A protein surface that sets nonpolar side chains beside charged ones poses a double chemical problem: a binder has to shield the first kind from water while leaving the second either solvated or suitably paired. The site considered here, on a bifunctional inhibitor/plant lipid transfer protein/seed storage helical domain-containing protein from Solanoideae, is such a surface, and the binder is a helical miniprotein of 80 residues.

Target sequence: MIWSMVLVVILYGNWEIKIVKGEVSESICREERRIGKKACMSVLVGMNPSAECCERARVTHEECFCPIITPKLAAILNPKRIIRLIQGCGRTVPRNFKCGSITTPP

Starting design: SLEEEDFEEFIDIADVALPRLKELRAKQGDIDSEQVLKDMDIVKEIAKKGLRGEATEPEIDEMFTRALRIVDTINAIAAQ

Predicted structure:
């Protein structure tokens, strides 16, 4: 029982221990992608981001989102528009940053 | 190559596109939407096959083509 709680705190607490990237990071990433996709998918079809979408845009880890951006998916996303909306939600977007198949502007 | 969660994304694109199209039709009057509605149905059908491991490479290519057309068509209507 105590060890189970310690593992939960280590895995999900505000601590700097890095779990083997592929195993724990991928599990967290799958959940982050699921929540963000559900909150923000309507942006793809021309709607403005909701408050929930903006919250996800501010907190989602780029290492969870960027690797899934294949060239085909990038063609669907309208990257310039998406980047502008993310900045409007209050997330800093680094210049010249490669996020999968898109690169942010200079 | 596509993963299981990628096929779910295509279903989601169709499911958010439909209410958006209905909203645009209500605001802009009668809009010829026969092709984009067919694209939505076919994308979902192929994506469901993909989740079962049954989508062929040509079907997957068709899914991408139709999904792009859905997004482009709805945004073009919205820009009018």
């Amino acid at each position: 029982m105590i060890w189970s709680m310690v593992l939960v705190v280590i895995l999900y607490g505000n601590w700097e221990i890095k779990i083997v990237k592929g195993e724990v990071s991928e599990s967290i990433c799958r959940e982050e992608r699921r929540i963000g996709k559900k909150a923000c998918m309507s942006v793809l079809v021309g709607m403005n981001p909701s408050a929930e979408c903006c919250e996800r845009a501010r907190v989602t880890h780029e290492e969870c989102f960027c690797p899934i951006i294949t060239p085909k998916l990038a063609a669907i996303l309208n990257p310039k528009r998406i980047i502008r909306l993310i900045q409007g939600c209050g997330r800093t977007v680094p210049r010249n940053f490669k996020c999968g198949s898109i690169t942010t502007p200079p | 190559s596509l993963e299981e969660e990628d096929f779910e994304e295509f279903i989601d694109i169709a499911d958010v596109a439909l209410p958006r199209l209905k909203e645009l039709r209500a605001k802009q009057g009668d809009i010829d939407s026969e092709q984009v509605l067919k694209d939505m149905d076919i994308v979902k059908e192929i994506a469901k096959k993909g989740l079962r491991g049954e989508a062929t490479e040509p079907e997957i290519d068709e899914m991408f083509t139709r999904a792009l057309r859905i997004v482009d068509t709805i945004n073009a209507i919205a820009a009018q």

The target offers the nonpolar Met41, Leu44, Val45, Met47, Leu73 and Ile76 alongside the basic Arg30, Arg33, Lys37 and Lys72, and the binder meets the site with its first and third helices. All structures and outcomes below come from a computational model, so they are plausible predictions that no experiment has checked. Each design is made from the running best and compared with it.

The mutation A67G, in the binder's third helix, scores level with the starting design and is not kept. Ala67 only grazes target Ile76, and glycine makes no lasting contact. Binder Phe10 also leaves Ile76, and salt bridges to target Arg33 and Lys72 drop out, so the contacts do not explain why the outcome is neutral.

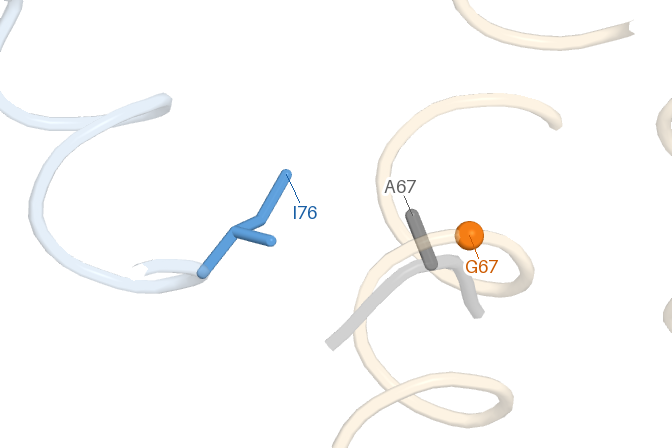
A67G near target Ile76, with the old side chain in gray, the new residue in orange and the target in blue. Each close-up shows one of several predicted models, with close polar atoms joined by dashes; the description keeps to bonds found in a majority of the models.

With R20M, in the first helix, the design scores below the start. Arg20 donates a hydrogen bond to the backbone of target Val45 and lies against Val45 and Met47. Methionine is long and flexible but cannot donate that bond, which may be why the model finds no reliable placement for this binder.

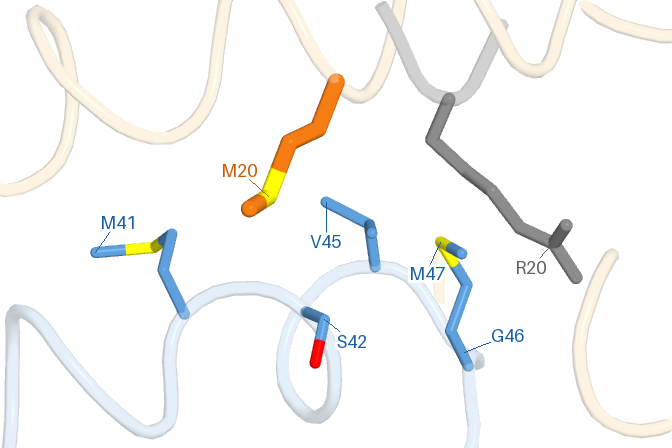
R20M with target Met41, Ser42, Val45, Gly46 and Met47.

D12Y scores below the starting design. The short Asp12, on the first helix, rests against target Met41, whereas the tyrosine variant has no well-defined position on the target. Aromatic rings often pair well with methionine, but this one may be too bulky for the space, or the negative charge may be missed on so basic a surface.

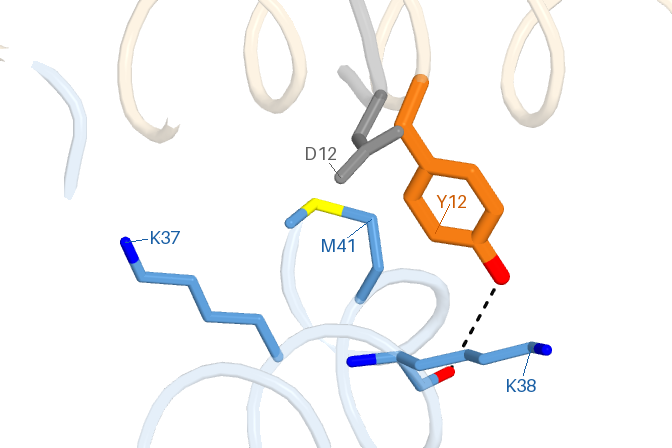
D12Y beside target Lys37, Lys38 and Met41.

The design carrying R20A scores below the start. Alanine can neither form the arginine's hydrogen bond to target Val45 nor match its reach toward Met47, and the modelled complex becomes uncertain. Since a long and a short nonpolar replacement both fall behind, the guanidinium group is probably what matters at binder position 20.

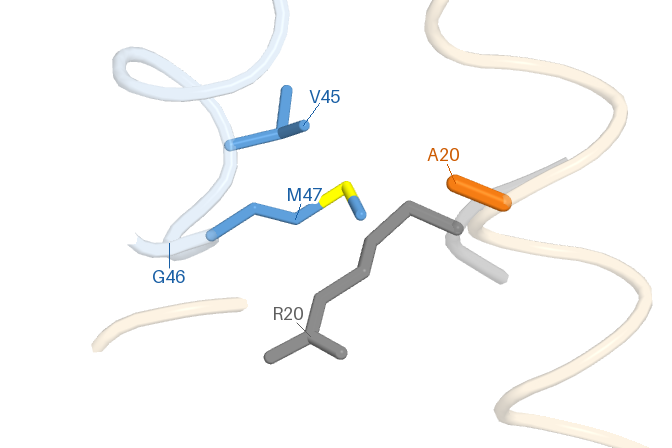
R20A, superimposed on the earlier design's pose, with target Val45, Gly46 and Met47.

In the third helix, N75T scores below the starting design. Asn75 hydrogen-bonds to the backbone of target Leu44 and Gly46, where a helix gives way to a loop. With threonine the binder cannot be placed with confidence, plausibly because a shorter side chain with one hydroxyl cannot reproduce the bridge that an amide makes.

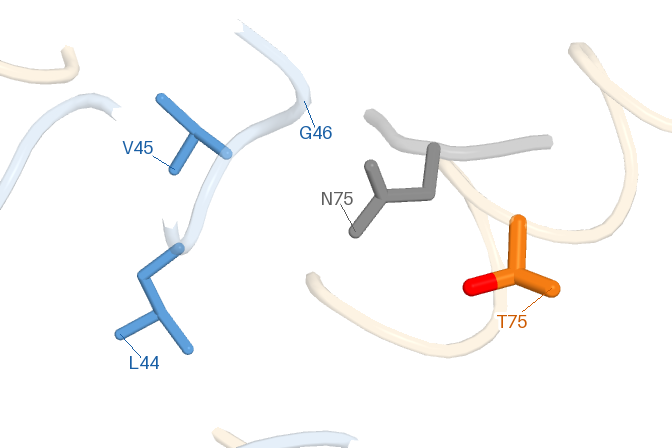
N75T, overlaid on the earlier design's pose, with target Leu44, Val45 and Gly46.

I13L, in the first helix, scores above the start and becomes the running best. Leucine sits against target Met41 and Leu44 just as isoleucine does, while binder Phe10 and Val16 lose their respective contacts with target Ile76 and Val45. The contacts alone do not account for the gain. Leucine branches farther from the backbone and is the better helix former, and either property could contribute.

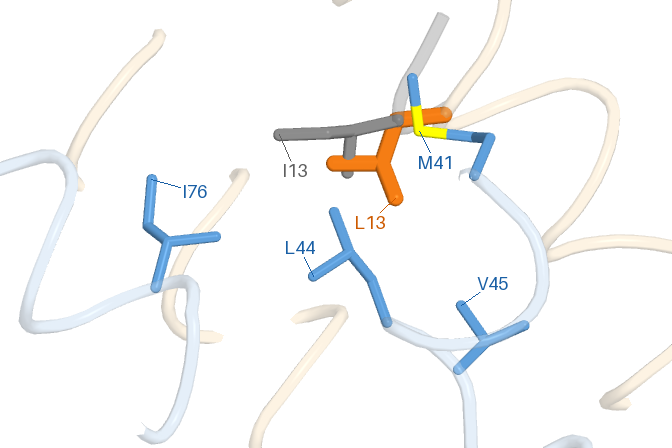
I13L among target Met41, Leu44, Val45 and Ile76.

Adding E9I gives a design that scores far above the running best and replaces it. Glu9, on the first helix, lies against target Lys37 and Met41 without forming a salt bridge, and Ile9 retains the Lys37 contact. The position seems to meet the hydrocarbon part of the lysine, where a nonpolar side chain would avoid the cost of partly burying a carboxylate. Elsewhere, binder Phe10 returns to target Ile76, and binder Glu5 settles against target Arg33 while approaching the like-charged Glu26.

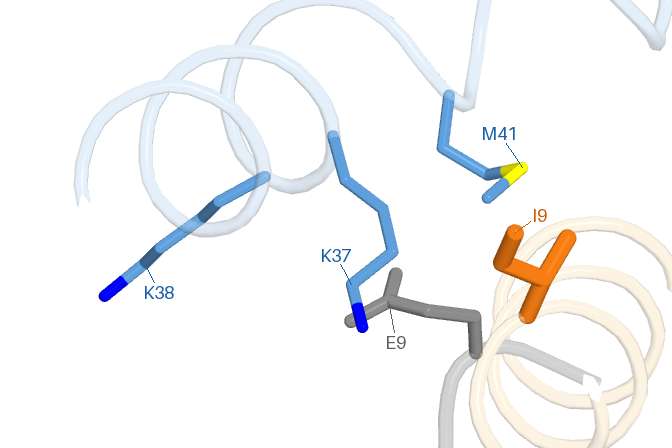
E9I facing target Lys37, Lys38 and Met41.

On this background, L13V scores below the running best. Binder Leu13 presses against target Met41 and Leu44, but valine, one carbon shorter, hardly reaches either. Binder Val16 and Asn75 gain contact with target Val45, apparently without making up for the looser fit, and leucine stays.

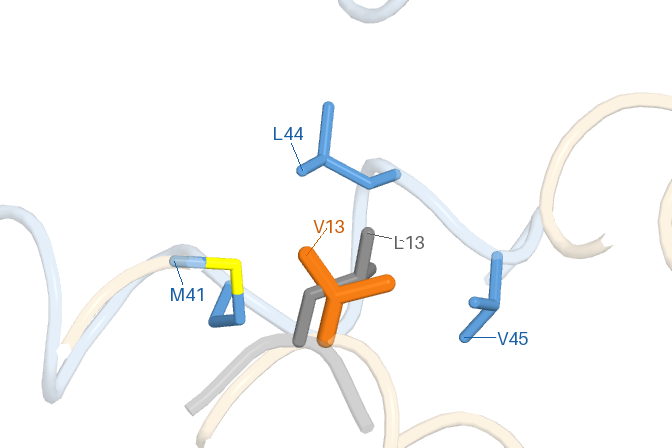
L13V with target Met41, Leu44 and Val45.

A67G, now combined with Ile9 and Leu13, scores above the running best and is carried forward. Alanine and glycine both merely brush target Ile76, so the local contact explains little. Binder Leu2 gains contact with target Ile68 and binder Val16 with target Val45, while binder Glu5 no longer rests against target Arg33. Removing the methyl group may let the helices settle differently, though the earlier neutral result suggests that any benefit depends on the surrounding sequence.

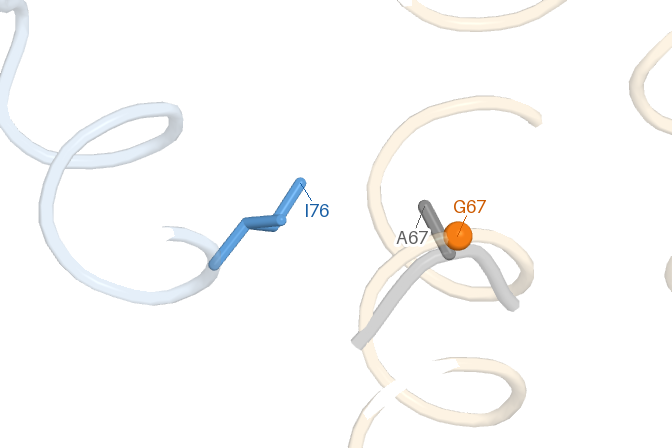
A67G next to target Ile76.

The L68W design scores below the new running best. Leucine and tryptophan at this third-helix position both lie on target Ile76, and a salt bridge appears between binder Glu8 and target Lys37. No lost contact explains the decline, although the large indole gains no further partner and may be awkward to accommodate.

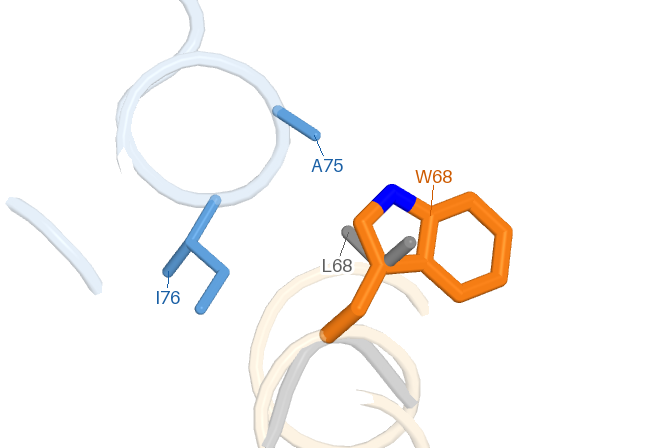
L68W beside target Ala75 and Ile76.

With D61V, also in the third helix, the design scores far below the running best. Asp61 forms a salt bridge with target Lys72, whereas valine is uncharged and scarcely meets the lysine. Loss of the ion pair is the likeliest cause, though binder Leu13 also parts from target Met41. New contacts along the first helix, including binder Ile9 with target Leu73, do not compensate.

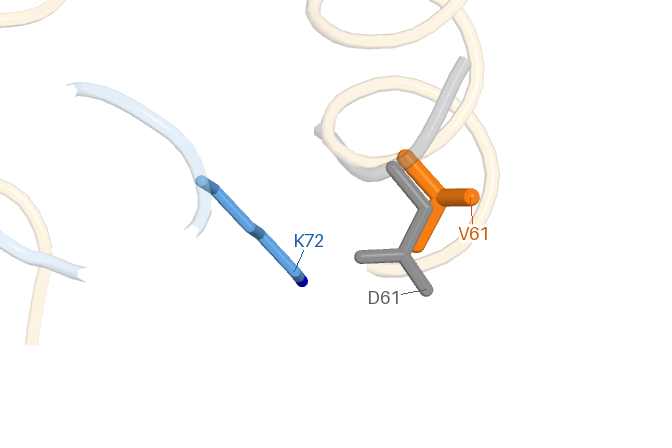
D61V opposite target Lys72.

L68V scores about the same as the running best, so Leu68 is retained. The smaller side chain trades contact with target Ile76 for contact with the adjacent Ala75. Taken with the tryptophan result, this suggests that a modest aliphatic group is sufficient here and that its exact partner matters little.

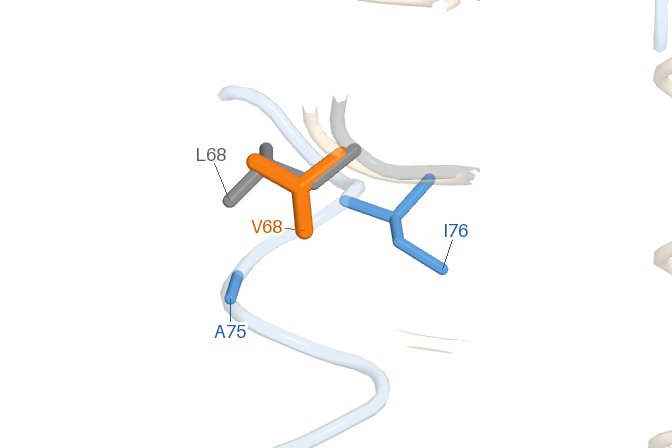
L68V with target Ala75 and Ile76.

One helical turn away, F64Y scores on a par with the running best and is not adopted. Phe64 lies against target Lys72 and Ile76, and tyrosine keeps only the lysine contact. Meanwhile target Lys37 switches its salt bridge from binder Asp12 to Glu8, and binder Ile9 reaches target Leu73, so gains and losses may roughly cancel.

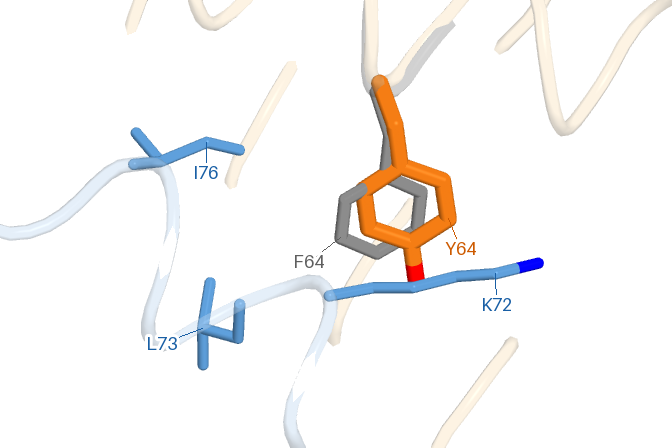
F64Y near target Lys72, Leu73 and Ile76.

F64H also scores level with the running best, which keeps its phenylalanine. Histidine, like tyrosine, holds target Lys72 and gives up Ile76. In the binder's first helix, Glu5 pairs with target Arg30 and Asp12 leans on target Lys37, while Leu13 loses target Met41. All three rings at position 64 share the lysine contact, which suggests that their reach to Ile76 is dispensable.

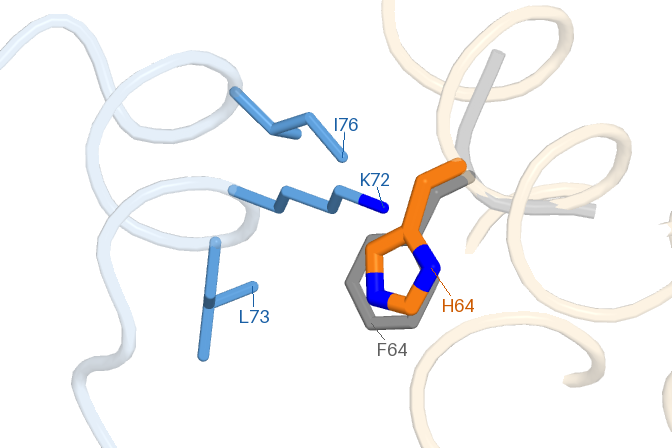
F64H near target Lys72, Leu73 and Ile76.

The mutation I74E, late in the third helix, scores far below the running best. Ile74 covers target Val45, and with glutamate in its place the model yields no dependable arrangement of the complex. A carboxylate against valine would have to shed water without gaining a polar partner, a likely source of the penalty.

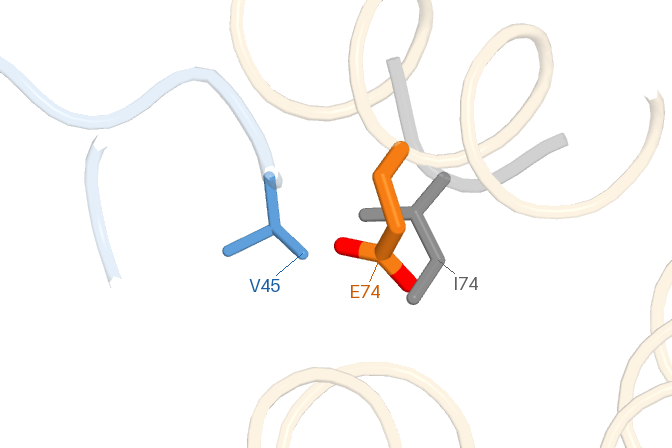
I74E beside target Val45.

Back in the first helix, L13W scores far below the running best. Leucine fits against target Met41 and Leu44, whereas the tryptophan variant has no convincing docked position. The indole probably overfills a space that valine underfills, which points to a narrow size preference at binder position 13.

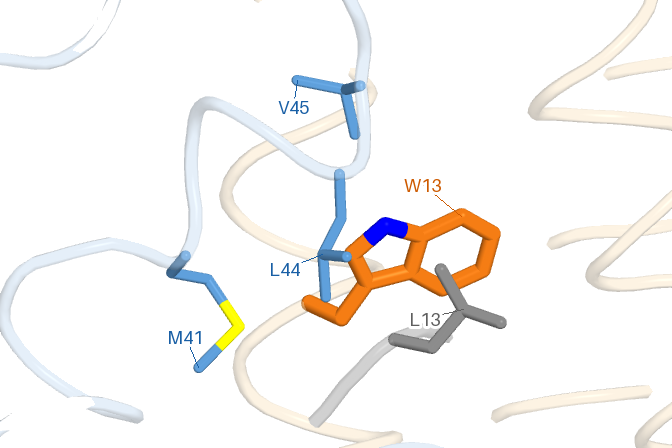
L13W with target Met41, Leu44 and Val45.

The design with I74Q scores below the running best. Glutamine preserves the isoleucine's contact with target Val45, but that valine loses both its contact with binder Val16 and its backbone hydrogen bond from binder Arg20. The neutral amide costs less than the charged glutamate, an order consistent with a position that prefers a nonpolar side chain.

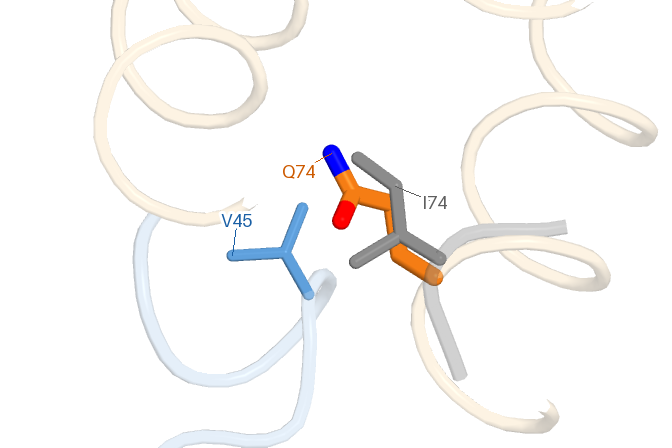
I74Q beside target Val45.

I9F scores above the running best and takes its place. Where Ile9 touches only target Lys37, phenylalanine reaches Lys37, Met41, Leu44, Leu73 and Ile76, joining two helical segments of the site. Binder Asp12, Val16 and Phe64 give up their contacts with target Met41, Val45 and Ile76, respectively, but the broad nonpolar coverage of the ring appears to outweigh these losses.

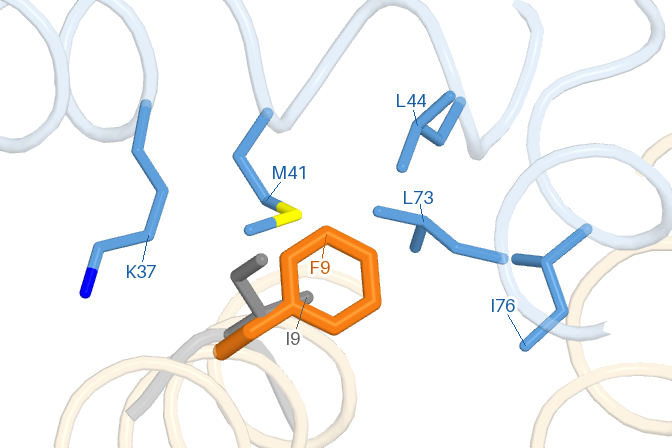
I9F among target Lys37, Met41, Leu44, Leu73 and Ile76.

This design is the best of the series. It differs from the start by E9F (by way of isoleucine), I13L and A67G, scores far above it, and has a confidently predicted interface.

Final design: SLEEEDFEFFIDLADVALPRLKELRAKQGDIDSEQVLKDMDIVKEIAKKGLRGEATEPEIDEMFTRGLRIVDTINAIAAQ

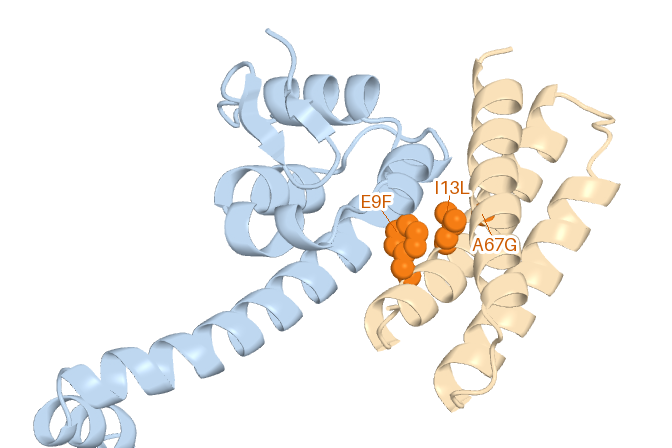
The whole final complex, with the target in pale blue, the binder in pale orange and the side chains that differ from the start as orange spheres.

Against this target, the predictions favor a closely fitted nonpolar center supported by specific polar contacts. Binder position 9 does best with phenylalanine, which spans the target from Lys37 to Ile76. Position 13 prefers leucine against target Met41 and Leu44, and position 74 a nonpolar residue such as isoleucine over target Val45. Around these, predicted binding is best served by binder Arg20 and Asn75, which hydrogen-bond to the target backbone from Leu44 to Gly46, and by binder Asp61 paired with target Lys72. Binder Asp12, which ends up paired with target Lys37, is preferred to tyrosine.

There is more latitude elsewhere on the binder's third helix, where position 64 accepts phenylalanine, tyrosine or histidine and position 68 accepts leucine or valine. Glycine at 67 helps in the presence of Ile9 and Leu13 but not in the starting sequence. The predictions argue against glutamate at 9, a polar or charged residue at 74, valine at 13, tryptophan at 13 or 68, and replacements that give up the backbone hydrogen bonds or the salt bridge to target Lys72.